The target is N-deoxyribosyltransferase from unclassified Caudoviricetes.

Target sequence: MKKIYISQAMRGRKDSVIREERLEVIDLLKQKYDDVEILDSLIDDYPPSYIKKESLWYLAKSLEILAEADATYFIDGWSGCRGCEIEHLACEEYGIEIIHD

Starting antibody Fv, numbered sequentially along each chain: VH: DVQLQESGPSLVKPSQTLSLTCSVTGDSIDEHFWSWIRKFPGNRLEYMGYVFNFGSNAYNPSLKSRISITRDTSKNQYYLDLNSVTTEDTATYYCANRKLEYWGQGTLVTVSA VL: DIVLTQSPATLSVTPGNSVSLSCRASQSVKNFLHWYQQKSHESPRLLIKAASQRMSGIPSRFSGSGSGTDFTLSINSVETEDFGMYFCQQDYGPLPTFGGGTKLEIK

Structure prediction before any mutation:
């Protein structure tokens, strides 16, 4: 079973557009791979009150999920997005397969 | 300075969806977690939930399937949708940051036939 | 859920006297306990964070103490502007919760 993480730029965009884009990619990946699990990036935790950089805290949780991935699919538009750039570097440095749009 | 302002209808009929907007100035909403809180007649405060990005929400279990908190970072706004309201949802609704240091002015929403 | 129990529900006091408001947590929240004041038709105002840290601009007659499960907000020499609702709030658990409030009113 191939575990795939999806990296997607979100800044400056509506949640509905982000959702539709993600769903299209999930359908594509399920058609392309016979036995695939899309890693859910849902963070169901709340940053403790001592956390000063909330977006960095969120990214750290996302990187924990990324550590389980066999590959990461980078949706077009990822370049220049701070979080996506960090995820891309992590994939390069730790040997996670990179799939581009 | 961070400022928050609620907007939306002041009257909603039972069984309808209550929809509110929080407009944030002085900070970018995509850098922080953002909250909705309500105060019932009788002065009870209830934390409703928070939003960060798509798929990263948490909701008060008492509101479970009725609540949705979403955002639009292009407008620097986030939203509350509360479905299937009853008169028990009559309250003053506040938006606030995660640490609950900055609050909107509050908007009274009455649920009445 | 972490339940916060405030007592008394109502506290009647003559201006100039001192009072203490209690907040008890159903389990330890360490020092992640905060105090708010809310006057009629206003938003809650954060007075004390982390059990004892008074916010900038809050008069020195307000002080907070306690840790774990038992917390106290003290107001020395109550002034007429202090009347209103007081809430404790914790953010140690997964979601914040509030106490039921103490109404401070003129005797």
């Amino acid at each position: 079973m191939k575990k795939i993480y999806i990296s997607q730029a979100m800044r400056g965009r509506k949640d509905s557009v982000i959702r539709e884009e993600r769903l299209e990619v999930i359908d594509l990946l399920k058609q392309k791979y016979d036995d695939v699990e899309i890693l859910d990036s849902l963070i169901d935790d709340y940053p403790p009150s001592y956390i000063k950089k909330e977006s960095l805290w969120y990214l750290a949780k996302s990187l924990e999920i990324l550590a389980e991935a066999d590959a990461t699919y980078f949706i077009d538009g990822w370049s220049g997005c701070r979080g996506c750039e960090i995820e891309h570097l992590a994939c390069e440095e730790y040997g996670i397969e990179i799939i581009h749009d | 300075d961070v400022q928050l302002q609620e907007s939306g209808p002041s009257l909603v009929k039972p069984s309808q969806t209550l929809s509110l907007t929080c407009s944030v100035t002085g900070d970018s909403i995509d850098e922080h977690f953002w909250s909705w809180i309500r105060k019932f007649p009788g002065n009870r405060l209830e934390y409703m939930g928070y939003v960060f990005n798509f798929g990263s929400n948490a909701y008060n279990p008492s509101l479970k399937s009725r609540i949705s908190i979403t955002r639009d970072t292009s407008k620097n706004q986030y939203y509350l949708d509360l479905n299937s309201v009853t008169t028990e949802d009559t309250a003053t609704y506040y938006c606030a940051n995660r640490k609950l240091e900055y609050w909107g002015q509050g908007t009274l929403v009455t649920v009445s036939a | 859920d972490i339940v916060l129990t405030q007592s008394p529900a109502t506290l009647s006091v003559t201006p100039g006297n001192s009072v203490s408001l209690s907040c008890r947590a159903s389990q330890s929240v360490k020092n992640f306990l905060h105090w708010y004041q809310q006057k009629s038709h206003e938003s809650p105002r954060l007075l004390i964070k982390a059990a004892s840290q008074r916010m900038s601009g809050i008069p020195s007659r307000f002080s907070g103490s306690g840790s774990g499960t038992d917390f106290t907000l003290s107001i020395n020499s109550v002034e007429t502007e202090d009347f209103g609702m007081y809430f404790c709030q914790q953010d140690y658990g997964p979601l914040p919760t509030f106490g039921g409030g103490t109404k401070l009113e003129i005797k």

All structures and binding effects here are computed estimates, untested by experiment.

Swap in heavy-chain Y to M at position 50 and F to Q at position 52, and the mutant is predicted to bind more weakly than the start. Y50 hydrogen-bonds to the target's D45 backbone and rests on Y46, while F52 lies against target S55 and Y58. The mutant cannot be placed reliably, so the cost of losing these rings is only inferred. The starting design remains the current lead.

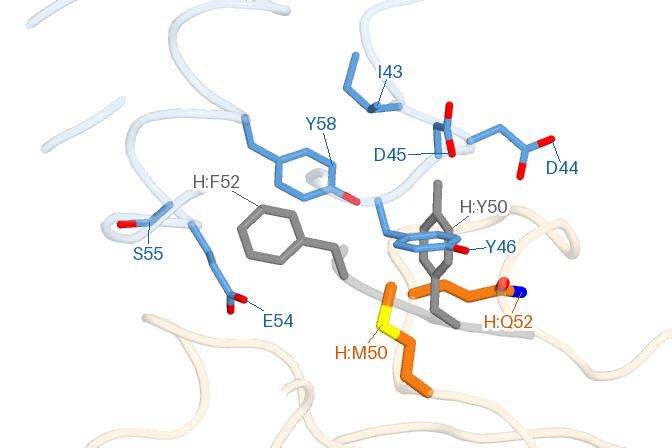
Heavy-chain Y to M at position 50 and F to Q at position 52 near target D45, Y46, S55 and Y58, with old side chains gray, new ones orange and target residues blue. Each close-up shows one of several predicted models, with close polar atoms joined by dashes; some don't hold up in repeat predictions, and the text doesn't count them.

Against the current lead, heavy-chain D to V at position 30 with R to E at position 98 likely loses on binding. D30 forms a salt bridge with target R11, and R98 forms one with target E54 while hydrogen-bonding to the nearby loop backbone. No dependable pose emerges, but removing one charge and reversing the other plausibly breaks both pairs.

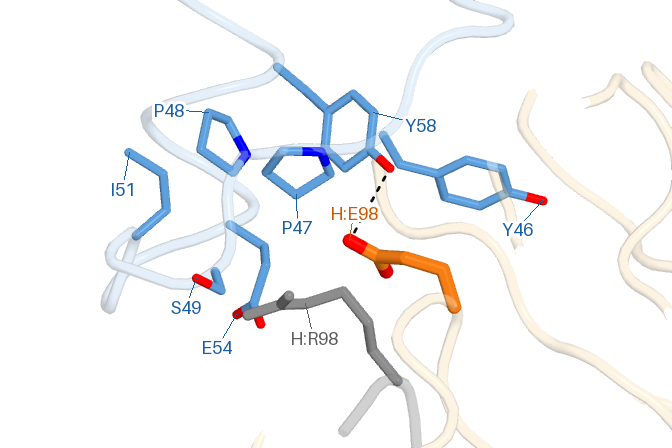
Heavy-chain R to E at position 98, with target Y46, P47, P48, I51 and E54.

The next mutant has heavy-chain Y to W at position 50 and G to A at position 55. Predicted outcome: a large gain of affinity. W50 gives up tyrosine's hydrogen bond but spreads across target D44, D45 and Y46, suggesting that a broad ring suits this loop. A55, like the glycine, only grazes the target. Heavy-chain F33 also gains contact with target Y46. Neither replacement is tested alone, and both enter the current lead.

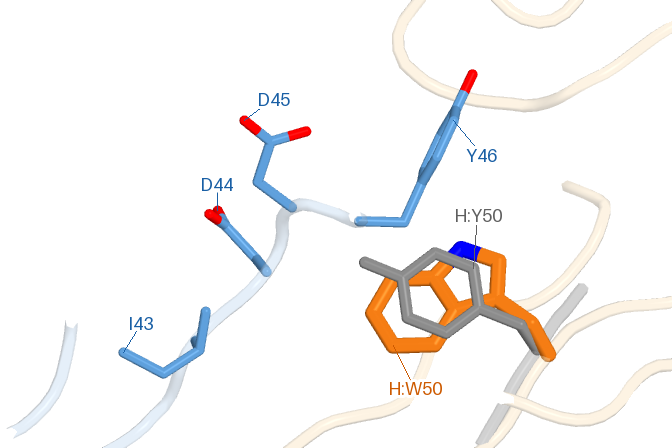
Heavy-chain Y to W at position 50, with target I43, D44, D45 and Y46.

With heavy-chain F to K at position 33 and light-chain P to F at position 94, the antibody ends up a much weaker predicted binder. F33 sits among target Y46, P47, E54 and W57, whereas P94 only brushes Y46. The new contacts are uncertain, though a charged lysine may be a poor substitute among those rings.

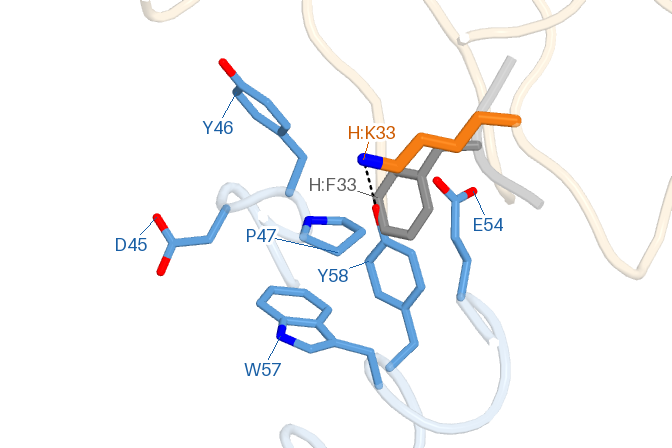
Heavy-chain F to K at position 33, with target Y46, P47, E54 and W57.

Heavy-chain F to D at position 54 with light-chain P to M at position 96 is expected to lose heavily to the current lead. F54 contacts target M10, D15, I18, R19 and R22, and P96 leans on target Y46. The mutant has no trustworthy pose. Aspartate would remove nonpolar surface and put a like charge near target D15, which may contribute.

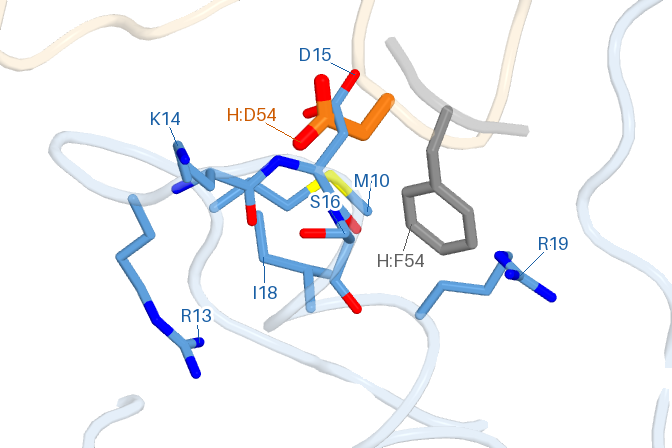
Heavy-chain F to D at position 54, overlaid on the earlier pose, with target M10, D15, I18 and R19.

For heavy-chain S to A at position 56 and light-chain Y to A at position 92, the prediction is a gain of affinity. A56 loses serine's hydrogen bond to the target I43 backbone but still touches I43 and Y58. Heavy-chain A55 and N57 now form backbone-to-backbone hydrogen bonds with I43, perhaps because the hydroxyl no longer competes. Light-chain position 92 stays marginal. Both replacements join the current lead.

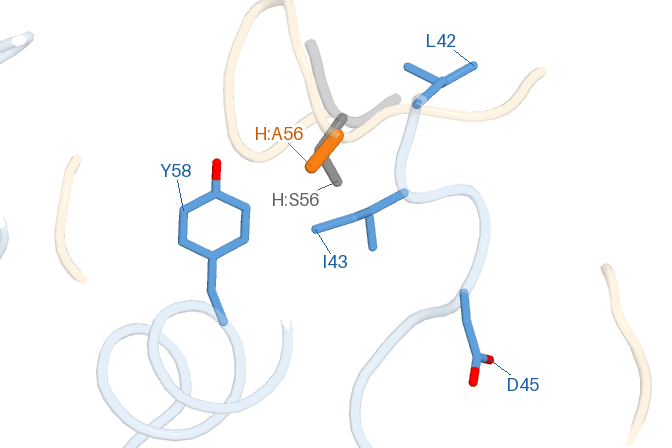
Heavy-chain S to A at position 56, with target L42, I43, D45 and Y58.

Swap in heavy-chain A to M at position 55 and A to V at position 56, and modeled binding becomes much weaker. M55 reaches target R22, and V56 keeps the contacts with target I43 and Y58. However, heavy-chain positions 55 and 57 both lose their backbone bonds to I43. Either larger side chain could be pushing the backbones apart.

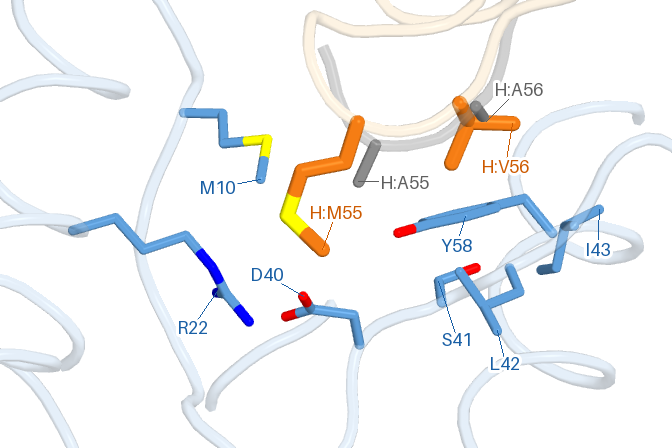
Heavy-chain A to M at position 55 and A to V at position 56, with target R22, I43 and Y58.

Against the current lead, heavy-chain W to Y at position 50 with F to Y at position 54 is predicted to lose on binding. Y50 recovers its hydrogen bond to target D45 but no longer covers D44 and D45. Y54 gains a backbone hydrogen bond to target D15 and loses contact with R19. Heavy-chain N57 also releases target I43. The new hydrogen bonds apparently do not repay these losses.

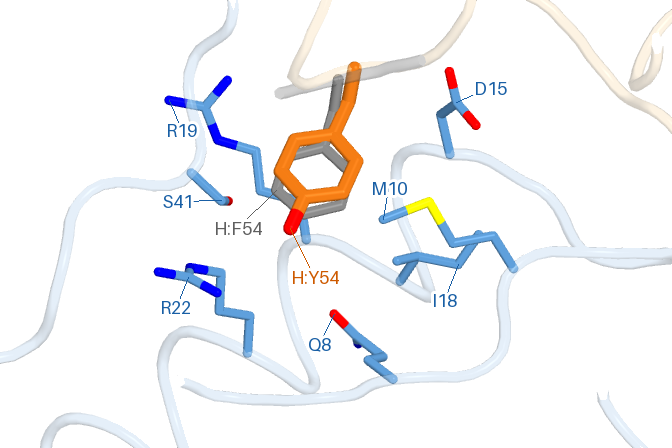
Heavy-chain F to Y at position 54, with target M10, D15, I18, R19 and R22.

The next mutant pairs heavy-chain F to H at position 54 with light-chain L to G at position 95. Predicted outcome: loss of affinity. The smaller, more polar H54 keeps target M10 and I18 but drops D15, R19 and R22, so it probably fills this site less well. G95 loses leucine's faint contact with target Y46 and may loosen its own loop, where light-chain D91 loses a backbone bond to Y46.

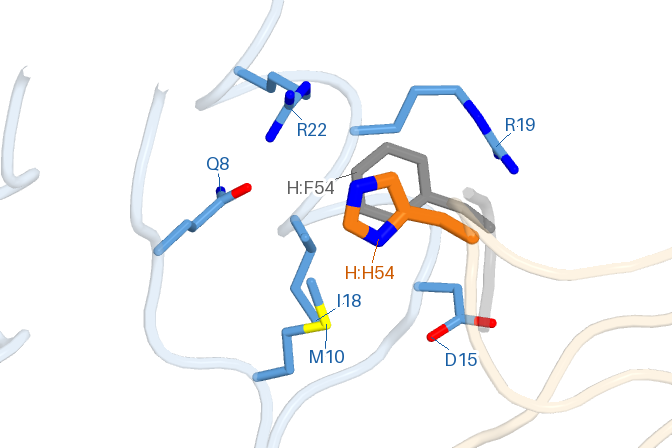
Heavy-chain F to H at position 54, with target M10, D15, I18, R19 and R22.

Put in heavy-chain N to D at position 53 and light-chain F to L at position 32, and the result is a weaker predicted binder. D53 keeps the hydrogen bond to target Y58 but leaves M10, possibly because a charge suits that nonpolar neighbor poorly. Light-chain F32 lies against target Y50, whereas L32 merely skims S49. Either loss could matter.

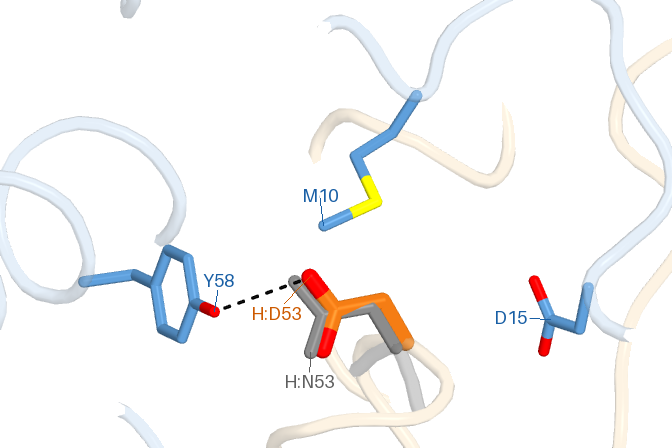
Heavy-chain N to D at position 53, with target M10, D15 and Y58.

Heavy-chain A to L at position 58 with light-chain A to P at position 92 is expected to bind far less well than the current lead. Despite its size, L58 makes less contact with target D44 than alanine does. P92 loses a slight contact with target Y46, and its neighbors D91 and G93 lose packing and a backbone hydrogen bond there, respectively. Proline may be distorting that light-chain loop.

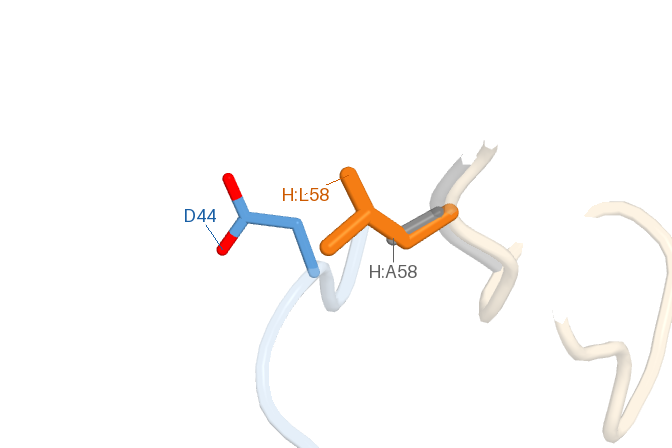
Heavy-chain A to L at position 58, with target D44.

For heavy-chain F to Y at position 33 and F to Q at position 52, the prediction is a large loss of affinity. F33 nestles against target Y46, P47, E54 and W57, and F52 against S55 and Y58. Without a reliable pose, the added hydroxyl and the missing ring both remain suspects. This is another setback involving Q52, again with a second replacement present.

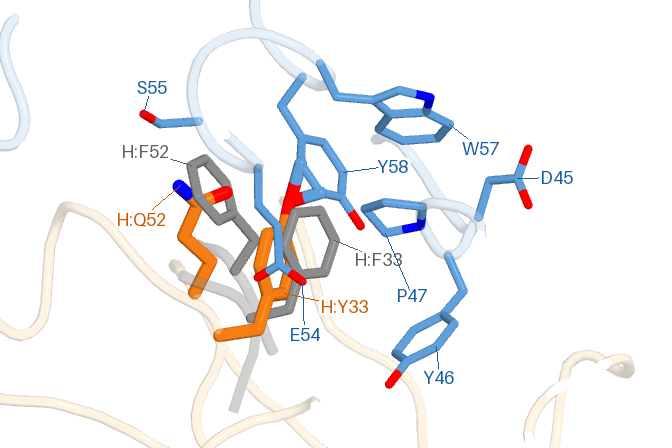
Heavy-chain F to Y at position 33 and F to Q at position 52, with target Y46, P47, E54, S55, W57 and Y58.

Swap in heavy-chain F to L at position 33 and N to V at position 57, and computed binding weakens. L33 keeps target P47 and E54 and picks up Y58, but loses the rings of Y46 and W57. V57 lacks the backbone bond to target I43, perhaps because its branched side chain favors another loop shape.

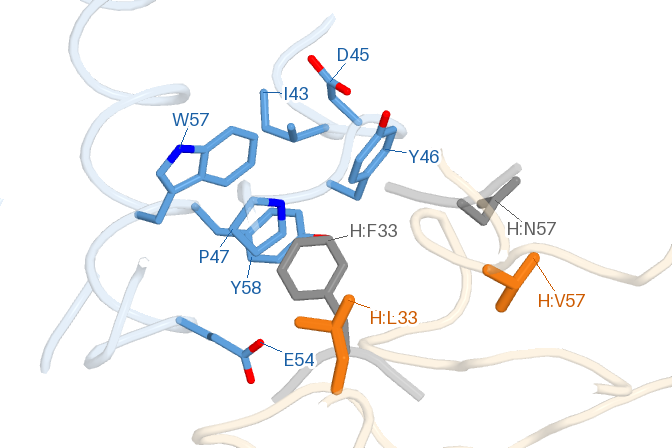
Heavy-chain F to L at position 33 and N to V at position 57, with target I43, Y46, P47, E54, W57 and Y58.

Against the current lead, heavy-chain W to S at position 50 with light-chain P to M at position 94 is predicted to lose by a wide margin. Where W50 covers target D44 through Y46, S50 scarcely reaches Y46. M94 trades proline's faint Y46 contact for packing against target D45. The antibody shifts and heavy-chain E31 loses its backbone bond to target S55, consistent with the large ring helping to hold the pose.

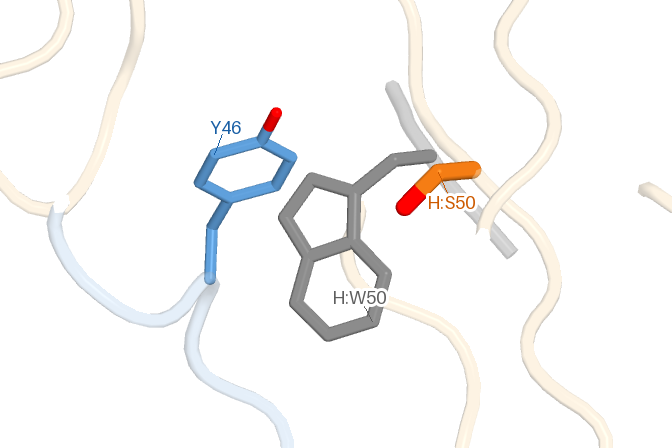
Heavy-chain W to S at position 50 beside target Y46, with the old binder overlaid on the new pose.

The next mutant has heavy-chain A to L at position 55 and light-chain K to G at position 30. Predicted outcome: gain of affinity. L55 adds nonpolar contact with target M10 and, unlike the earlier M55, keeps the backbone bond to target I43. Light-chain position 30 makes no lasting contact before or after, so contacts reveal nothing about its share. Both replacements pass into the current lead, their effects unseparated.

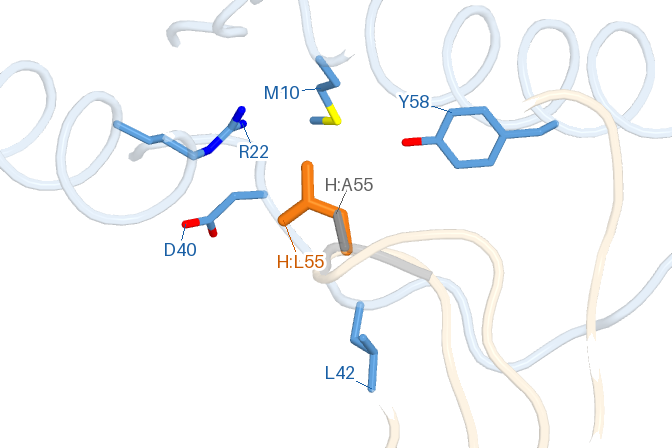
Heavy-chain A to L at position 55, with target M10, R22, L42 and Y58.

This mutant is the best design overall, predicted to bind far better than the start: VH: DVQLQESGPSLVKPSQTLSLTCSVTGDSIDEHFWSWIRKFPGNRLEYMGWVFNFLANAYNPSLKSRISITRDTSKNQYYLDLNSVTTEDTATYYCANRKLEYWGQGTLVTVSA VL: DIVLTQSPATLSVTPGNSVSLSCRASQSVGNFLHWYQQKSHESPRLLIKAASQRMSGIPSRFSGSGSGTDFTLSINSVETEDFGMYFCQQDAGPLPTFGGGTKLEIK

It carries heavy-chain W50, L55 and A56, and light-chain G30 and A92.

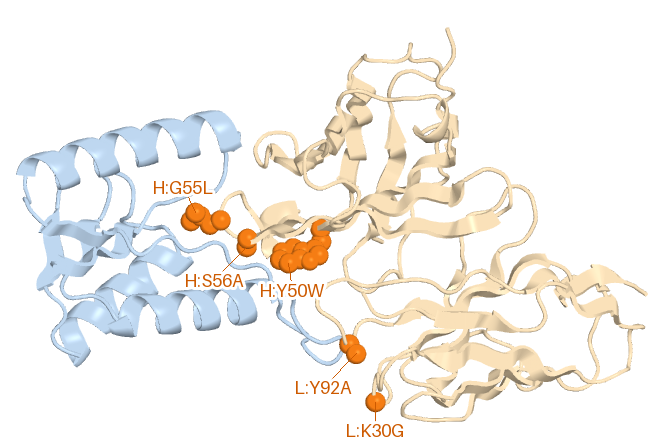
The whole final complex, with the target pale blue, the antibody pale orange and side chains that differ from the start as orange spheres.

The predictions favor aromatic heavy-chain residues at the core of this interface: W50 across target D44 to Y46, F33 among Y46, P47 and W57, F52 on S55 and Y58, and F54 against M10 and the helix bearing I18. They also favor heavy-chain backbone pairing with target I43, with a nonpolar L55, a small A56 and N57, flanked by a neutral N53 and a small A58. Around this core, the favored designs keep complementary charges, pairing heavy-chain D30, E31, R71 and R98 with target R11, R82, D15 and E54, respectively. Light-chain D91, G93 and P96 help enclose target Y46.

Because every replacement comes with a partner, the warnings are tentative. The predictions argue against smaller or more polar residues at the aromatic positions, against removing or reversing the paired charges, and against bulk, branching or proline that disturbs the backbone hydrogen bonds to target I43 and Y46.